# Mutating a minibinder against a putative aldolase

The target was a putative 4-hydroxy-4-methyl-2-oxoglutarate aldolase from Pseudomonadota.

Target sequence: MTAAVTPSLFEGLATSLISDCMQRIAGTYGLDARHGDAPLLGTAYTVRVRQGDNLHIHEALRHVQPGDVLVVDGGGSLERALVGEIMMQVARKRGCAGFVIDGAIRDQSAFRRDAFPVYAAGVTHRGPYKNGPGETRCAVSIGGVVVNHGDIVIGDEDGVVFVAPAQAAAVAKAARAKLADETRTLADIAAGKYDDSWIDAALGR

Starting binder sequence: GRRRRSARFRGMNRAELAREARELARDTDASVDPLLRRQMRWVLRAARFTDDVDYVRSVAELFEDIRDAVA

Modelled complex:
Amino acid sequence: MTAAVTPSLFEGLATSLISDCMQRIAGTYGLDARHGDAPLLGTAYTVRVRQGDNLHIHEALRHVQPGDVLVVDGGGSLERALVGEIMMQVARKRGCAGFVIDGAIRDQSAFRRDAFPVYAAGVTHRGPYKNGPGETRCAVSIGGVVVNHGDIVIGDEDGVVFVAPAQAAAVAKAARAKLADETRTLADIAAGKYDDSWIDAALGR
Amino acid sequence: GRRRRSARFRGMNRAELAREARELARDTDASVDPLLRRQMRWVLRAARFTDDVDYVRSVAELFEDIRDAVA
């Protein structure tokens, strides 16, 4: 009741564990890490843009706080890159933890060089318009999932998941328990003691 | 069979349990394969970010079981 909900609740927890604890239907689809394997952990700052336009992304970057993750609904369009190296450097200077772009990026090598977390639907060299319209801090659609401003963002090599703050403690607790269970299973496998009899029950035998 | 909870960890607070878990991981480091060693480090990392004492006790108990299995 009184404990603060922070992204740190999810330290050490893989997106696959978290997704399993959200009935396997809450995770995003179609967004790949374009920066390498550095993990992402932070709080969503949401932006909706006209496809191929980044005016409101520039506006959002004026207001981000350290630990924010810029989360951009670009409609999944790959026609024009919404962010590149300059916007990455602005974000880094302001303490952003990374980007999640339901759309395209450019300057992929800069994100990899600096290990700045970015998840995107694709890559293109074609630059954006800067005309709007758009909206910040609104509910957005990202990879098939509704994301609200302030949701917790967790990313790794398997992709990105979002957790509503109201559910964060329960989800993190379940994911930690699953991590411990998986560790016992791995220990059993290493010892030659893995029990796979659950398969018979699952097959109704 | 039914696994017995270790009396060793009874009454310990979160910080004491976390220390015990770290010591158990260190004591088994050379005896477990690299995959399991890496997994135990992830478990320890996740345990640092919760105040759930029962969870941290379960981690110490898990690591004790692993140590005993490789002894």
């Amino acid at each position: 009741m009184t404990a603060a909900v922070t992204p740190s609740l999810f330290e050490g927890l893989a997106t696959s564990l978290i997704s399993d604890c959200m009935q396997r239907i809450a995770g995003t689809y179609g967004l790949d890490a374009r920066h390498g394997d550095a993990p992402l952990l932070g709080t969503a700052y949401t932006v909706r843009v006209r496809q191929g336009d980044n005016l409101h992304i520039h506006e959002a970057l004026r207001h981000v706080q350290p630990g924010d993750v810029l989360v951009v609904d670009g409609g999944g369009s790959l026609e024009r890159a919404l962010v590149g190296e300059i916007m990455m450097q602005v974000a880094r200077k302001r303490g952003c933890a990374g980007f999640v772009i339901d759309g395209a990026i450019r300057d992929q090598s800069a994100f990899r060089r600096d290990a700045f977390p970015v998840y995107a639907a694709g890559v293109t060299h074609r630059g954006p318009y800067k005309n709007g319209p758009g909206e910040t801090r609104c509910a957005v659609s990202i990879g098939g999932v509704v994301v609200n401003h302030g949701d917790i963002v967790i990313g790794d090599e398997d992709g990105v998941v979002f957790v509503a703050p109201a559910q964060a403690a329960a989800v993190a607790k379940a994911a930690r328990a699953k991590l411990a269970d998986e560790t016992r299973t791995l220990a059993d496998i290493a010892a030659g003691k893995y029990d796979d009899s659950w398969i018979d029950a699952a097959l109704g035998r | 069979g039914r696994r017995r909870r270790s009396a060793r960890f009874r009454g310990m607070n979160r910080a004491e349990l976390a220390r015990e878990a770290r010591e158990l991981a260190r004591d088994t480091d050379a005896s477990v394969d690299p995959l399991l060693r890496r997994q135990m480090r992830w478990v320890l990392r996740a345990a640092r970010f919760t105040d759930d004492v029962d969870y941290v006790r379960s981690v110490a108990e898990l690591f004790e079981d692993i140590r005993d299995a490789v002894a």

All structures and binding outcomes here were predicted by computer, and none was measured.

## 1. Valine in place of Tyr55

This mutant showed sharply reduced predicted binding. Tyr55, on the binder's third helix, had rested against target Arg176 and hydrogen-bonded to its backbone. Valine is short and has no polar group, so it probably could not fill that role, although the complex was too uncertain to read new contacts from. The starting sequence remained the working design.

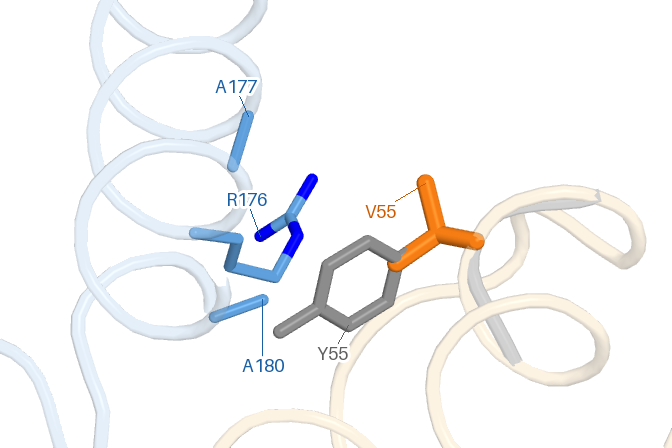
Valine (orange) in place of Tyr55 (gray), overlaid on the earlier pose, with target Arg176, Ala177 and Ala180 in blue. The close-ups each come from a single predicted structure, whose polar contacts are dashed; the text goes by what most predictions agree on, which may be fewer bonds.

## 2. Serine in place of Arg45

Scored serine at binder position 45. Predicted verdict: loss. Arg45, on the second helix, had formed a salt bridge with Glu11 and leaned on Gly12, both in a target loop. Serine only grazed Gly12, suggesting that the lost reach, the lost charge or both mattered. The mutation was dropped.

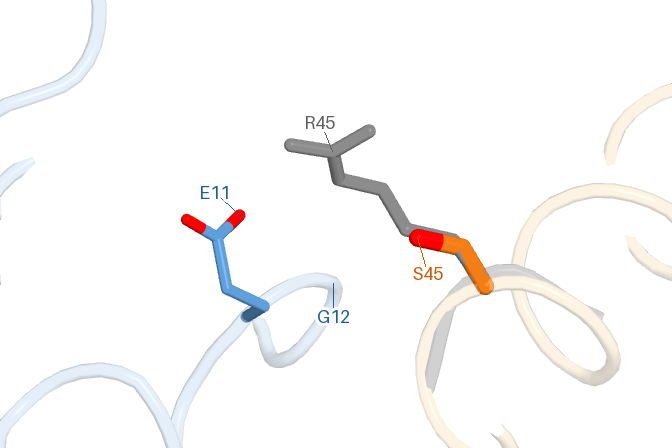
Serine in place of Arg45, beside target Glu11 and Gly12.

## 3. Tyrosine in place of Phe49

For this mutant, the interface was predicted to bind about the same. Both rings lay against target Ser8 and Glu11 from the binder's second helix. The added hydroxyl made no new hydrogen bond, which may explain the indifference. Phe49 stayed.

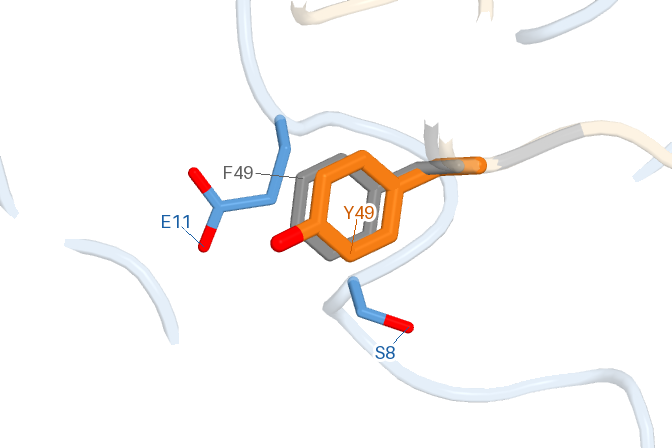
Tyrosine in place of Phe49, with target Ser8 and Glu11.

## 4. Asparagine in place of Gln39

Against the target, this mutant was predicted to outperform the working design. Like glutamine, asparagine on the second helix hydrogen-bonded to target Thr183 and touched both Thr183 and Leu186. The differences lay elsewhere: binder Leu35 now met Leu186, Trp42 met Leu179, and Tyr55 met Ala180. An amide shorter by one carbon may have let the helices settle closer while keeping the hydrogen bond. This became the working design.

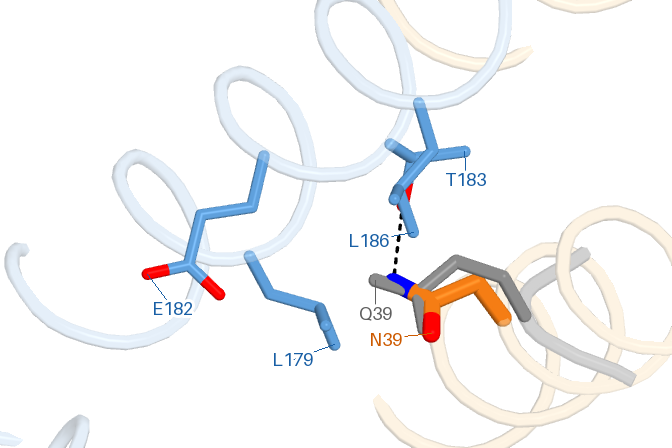
Asparagine in place of Gln39, among target Leu179, Glu182, Thr183 and Leu186.

## 5. Alanine in place of Leu35

The alanine mutant showed improved predicted binding. Leu35, on the second helix, had pressed against target Leu186, whereas alanine hardly reached it, and binder Tyr55 also lost touch with Ala180. These contact losses did not explain the gain, but the leucine appeared dispensable. Ala35 was carried forward.

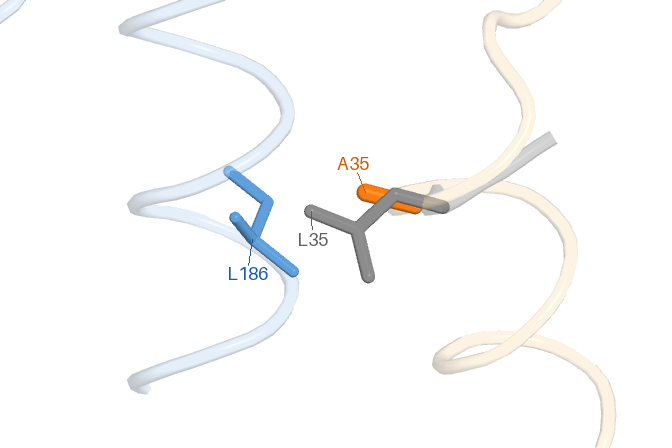
Alanine in place of Leu35, near target Leu186.

## 6. Arginine in place of Trp42, histidine in place of Phe49, glutamate in place of Tyr55

Scored the three mutations together. Predicted verdict: gain. On the second helix, Arg42 covered target Leu179 as tryptophan had, plausibly using its long hydrocarbon stem. His49 kept the ring contacts with Ser8 and Glu11, added Leu9, and hydrogen-bonded to Glu11 and the Ser8 backbone. On the third helix, Glu55 still lay against Arg176, trading tyrosine's backbone hydrogen bond for a salt bridge.

Binder Ala46 also gained contact with target Leu13, while Arg45 lost its bridge to Glu11 and Thr50 let go of Arg176. The new polar pairings may have outweighed those losses, but no single mutation could be credited. All three entered the working design.

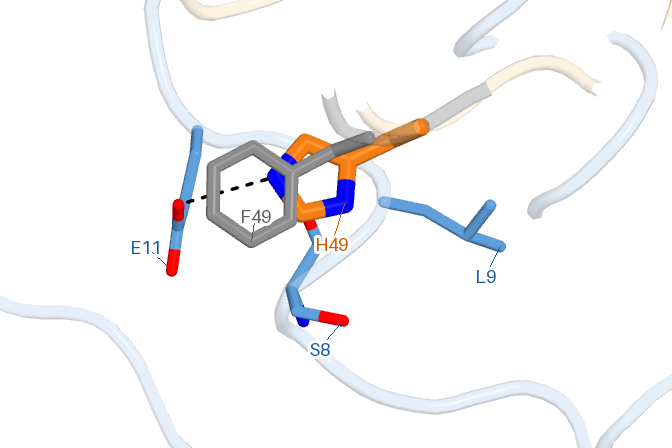
Histidine in place of Phe49, with target Ser8, Leu9 and Glu11.

## 7. Proline in place of Asp33, lysine in place of Asn39, serine in place of Ala71

For this triple mutant, the modelled interface bound no differently. Pro33, in a binder loop, reached target Ala190, where aspartate had made no lasting contact. Lys39 stayed against Thr183 and Leu186 but exchanged the Thr183 hydrogen bond for a salt bridge with Glu182, possibly an even trade. The binder's last residue made no stable contact as alanine or serine. None of the three was kept.

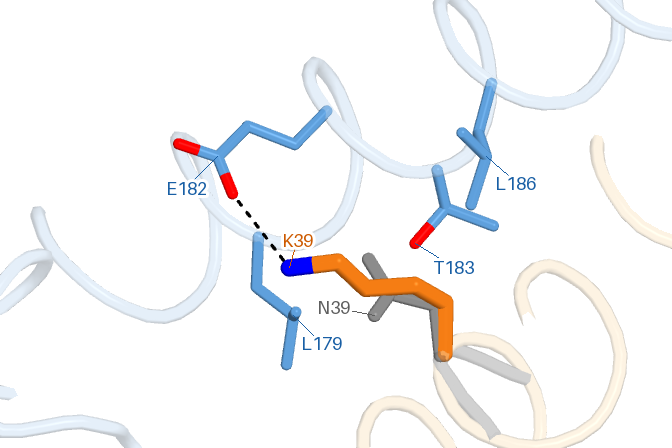
Lysine in place of Asn39, among target Leu179, Glu182, Thr183 and Leu186.

## 8. Alanine in place of Met40, isoleucine in place of Ala46, alanine in place of Glu55

This mutant was predicted to perform far worse than the working design. On the second helix, Ala40 gave up methionine's faint contact with target Thr183, and the bulkier Ile46 touched Leu13 and Arg176 as alanine had. Ala55 lost both the packing and the salt bridge with Arg176.

Binder Val43 left Thr183, Arg45 left Gly12, and His49 lost its bond to the Ser8 backbone. New contacts from Ala35 to target Leu186 and from the Ala69 backbone to target Lys193 did not compensate. Losing the Arg176 partner was a plausible cause, echoing the valine mutant, but the other two mutations could have contributed. All were discarded.

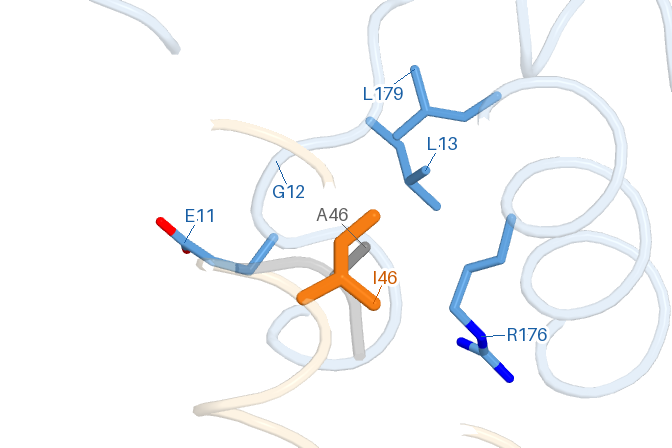
Isoleucine in place of Ala46, near target Glu11, Gly12, Leu13, Arg176 and Leu179.

## 9. Isoleucine in place of Arg45

The isoleucine mutant showed essentially unchanged predicted binding. By this stage Arg45 only lay against target Gly12, and isoleucine covered both Gly12 and Glu11. Serine had removed a salt bridge and most of the packing, whereas here no bridge remained to lose and the packing survived, which may account for the different outcomes. Arg45 stayed.

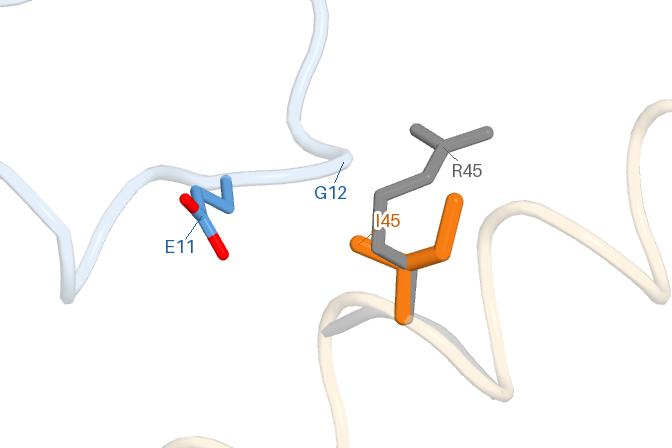
Isoleucine in place of Arg45, beside target Glu11 and Gly12.

## 10. Serine in place of Arg2

Scored serine at binder position 2. Predicted verdict: neutral. Neither residue, in the loop at the binder's N-terminus, made lasting contact with the target, so the charge there probably mattered little. The working design was unchanged.

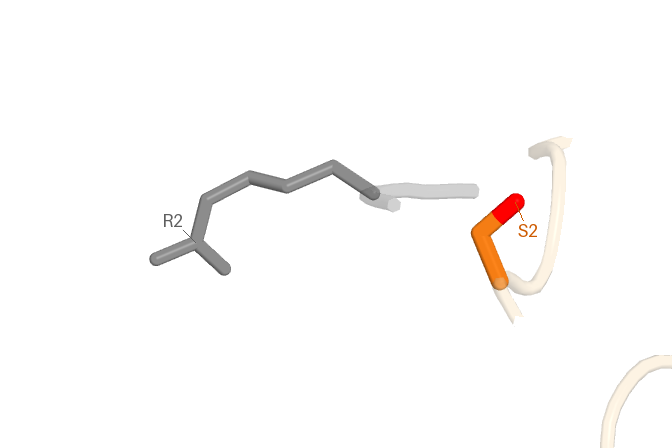
Serine in place of Arg2, with the old binder overlaid on the new pose and no target residue near enough to draw.

## 11. Tyrosine in place of Met40, histidine in place of Arg45, valine in place of Ile66

For this mutant, the interface was predicted to bind much worse. Tyr40 made fuller contact with target Thr183 than methionine had. His45 exchanged contact with Gly12 for a hydrogen bond to Glu11, while binder His49 lost its own bond to Glu11. On the third helix, Val66 still touched Ala187, and Glu55 gained contact with Lys173.

The two histidines may have competed for one glutamate, but the contacts did not clearly explain so large a drop or single out a mutation. The set was dropped.

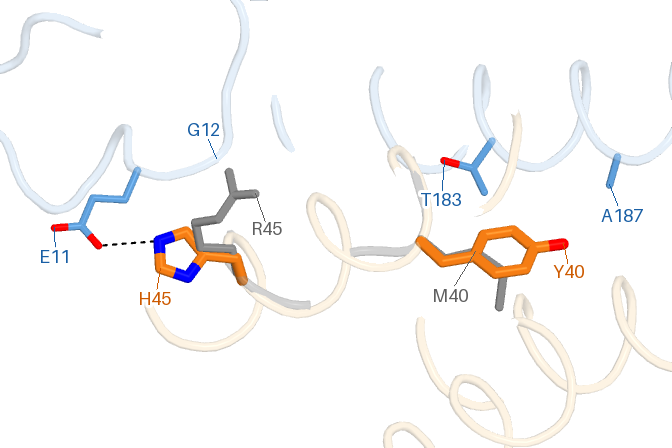
Histidine in place of Arg45 and tyrosine in place of Met40, with target Glu11, Gly12, Thr183 and Ala187.

## 12. Arginine in place of Leu36, phenylalanine in place of Arg42, phenylalanine in place of Arg45

Against the target, this mutant was predicted to fall far below the working design. It yielded no reliable pose, so only the old contacts could be read: Leu36 with target Leu186 and Ala187, Arg42 with Leu179, and Arg45 with Gly12. A charge against the nonpolar Leu186 and Ala187 may have been costly, especially as position 42 had already accommodated an aromatic residue, but this was not tested alone. None of these second-helix mutations was retained.

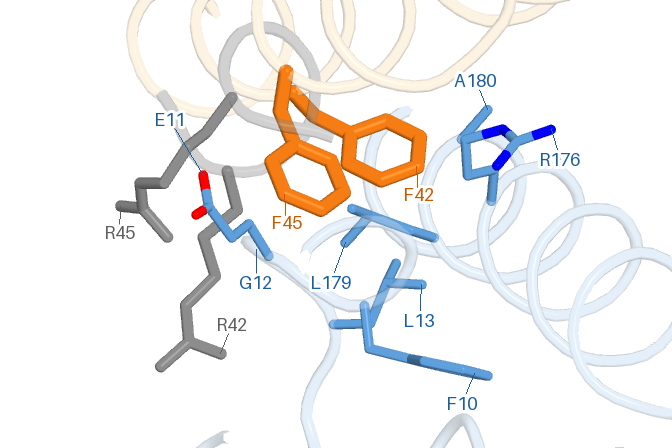
Phenylalanines in place of Arg42 and Arg45, overlaid on the earlier pose, near target residues including Glu11, Gly12 and Leu179.

## 13. Asparagine in place of Asp65

The asparagine mutant showed about the same predicted binding. Asp65, on the third helix, had touched target Arg184 and formed a salt bridge with it, and the neutral amide kept neither interaction. The bridge apparently contributed little, perhaps because water competed for both charges. Asp65 stayed.

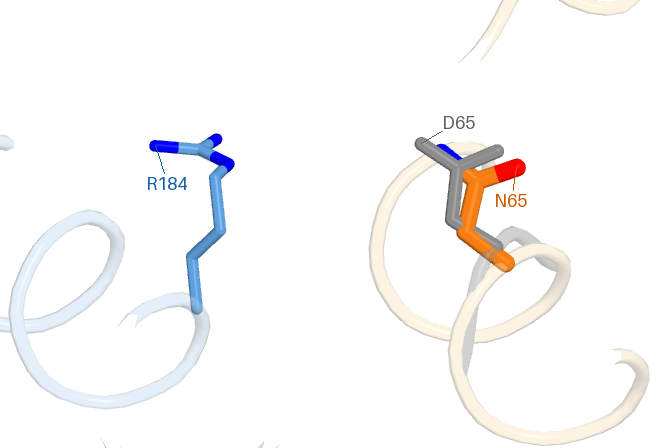
Asparagine in place of Asp65, near target Arg184.

## 14. Tyrosine in place of Leu62

Scored tyrosine at binder position 62. Predicted verdict: heavy loss. Leucine, on the third helix, had nestled against target Ala180, Thr183 and Arg184. Tyrosine stayed against the latter two and hydrogen-bonded to their backbone, but left Ala180. Binder Val43 also lost Thr183, Ile66 lost Ala187, and Asp65 lost its bridge to Arg184. The larger ring probably wedged the surfaces apart, costing more than its hydrogen bonds returned. Leu62 was retained.

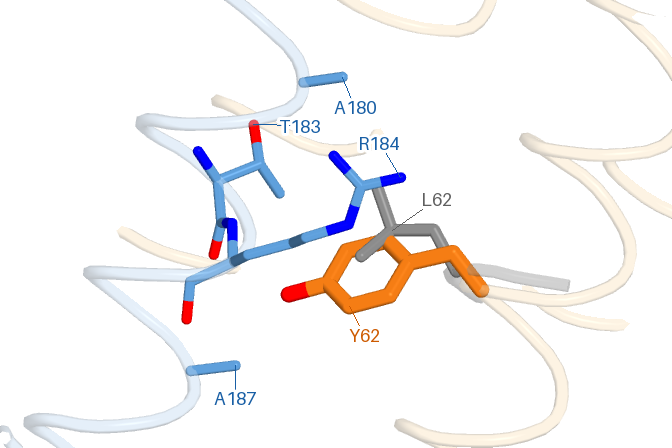
Tyrosine in place of Leu62, among target Ala180, Thr183, Arg184 and Ala187.

## 15. Methionine in place of Val43

For this mutant, the interface was predicted to bind no differently. Methionine, on the second helix, kept valine's contacts with target Leu179 and Thr183 and extended to Ala180. Its flexible chain seemed to fit without offering a net advantage, so Val43 stayed.

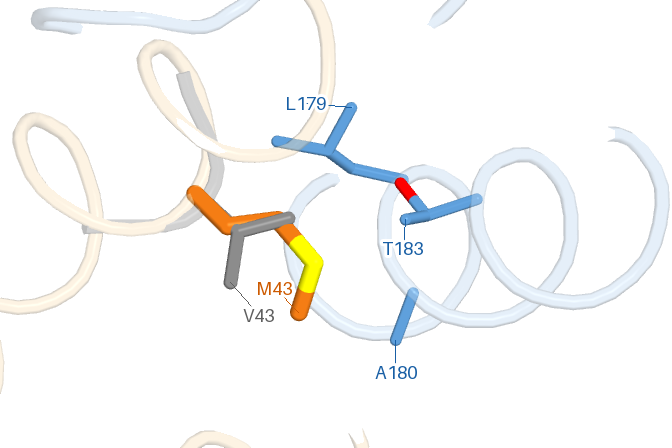
Methionine in place of Val43, with target Leu179, Ala180 and Thr183.

## The final design and what the target favored

The best design was mutant 6, carrying Ala35, Asn39, Arg42, His49 and Glu55. It was predicted to bind far better than the start, with a confidently modelled interface.

Final binder sequence: GRRRRSARFRGMNRAELAREARELARDTDASVDPALRRNMRRVLRAARHTDDVDEVRSVAELFEDIRDAVA

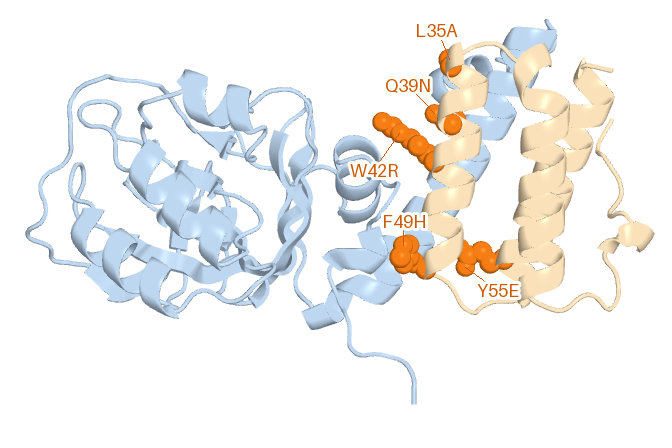
The final complex, with the target pale blue, the binder pale orange and the side chains that differ from the start as orange spheres.

The predictions favored close, mostly nonpolar packing along the target helix from Leu179 to Ala187. Binder Leu36, Val43, Leu62 and Ile66 supplied it, helped by Arg42 over Leu179. Position 43 also accepted methionine, alanine was preferred to leucine at 35, and a short amide at 39 suited Thr183.

They also favored polar partners beside that patch. Position 55 did best with a side chain able to reach and bond to target Arg176, and histidine at 49 engaged Ser8 and Glu11, though Glu55 and His49 were introduced only together with Arg42. The final model also paired binder Arg48 with target Glu11 and Asp52 with Lys173, neither of which was tested. Position 45 appeared to need enough side chain to cover Gly12, while the charges at 2 and 65 were dispensable.

The predictions argued most clearly against a bulky ring at 62, a small nonpolar residue at 55 and serine at 45. More tentatively, from combined mutations, they disfavored a charge at 36 and a second histidine beside target Glu11.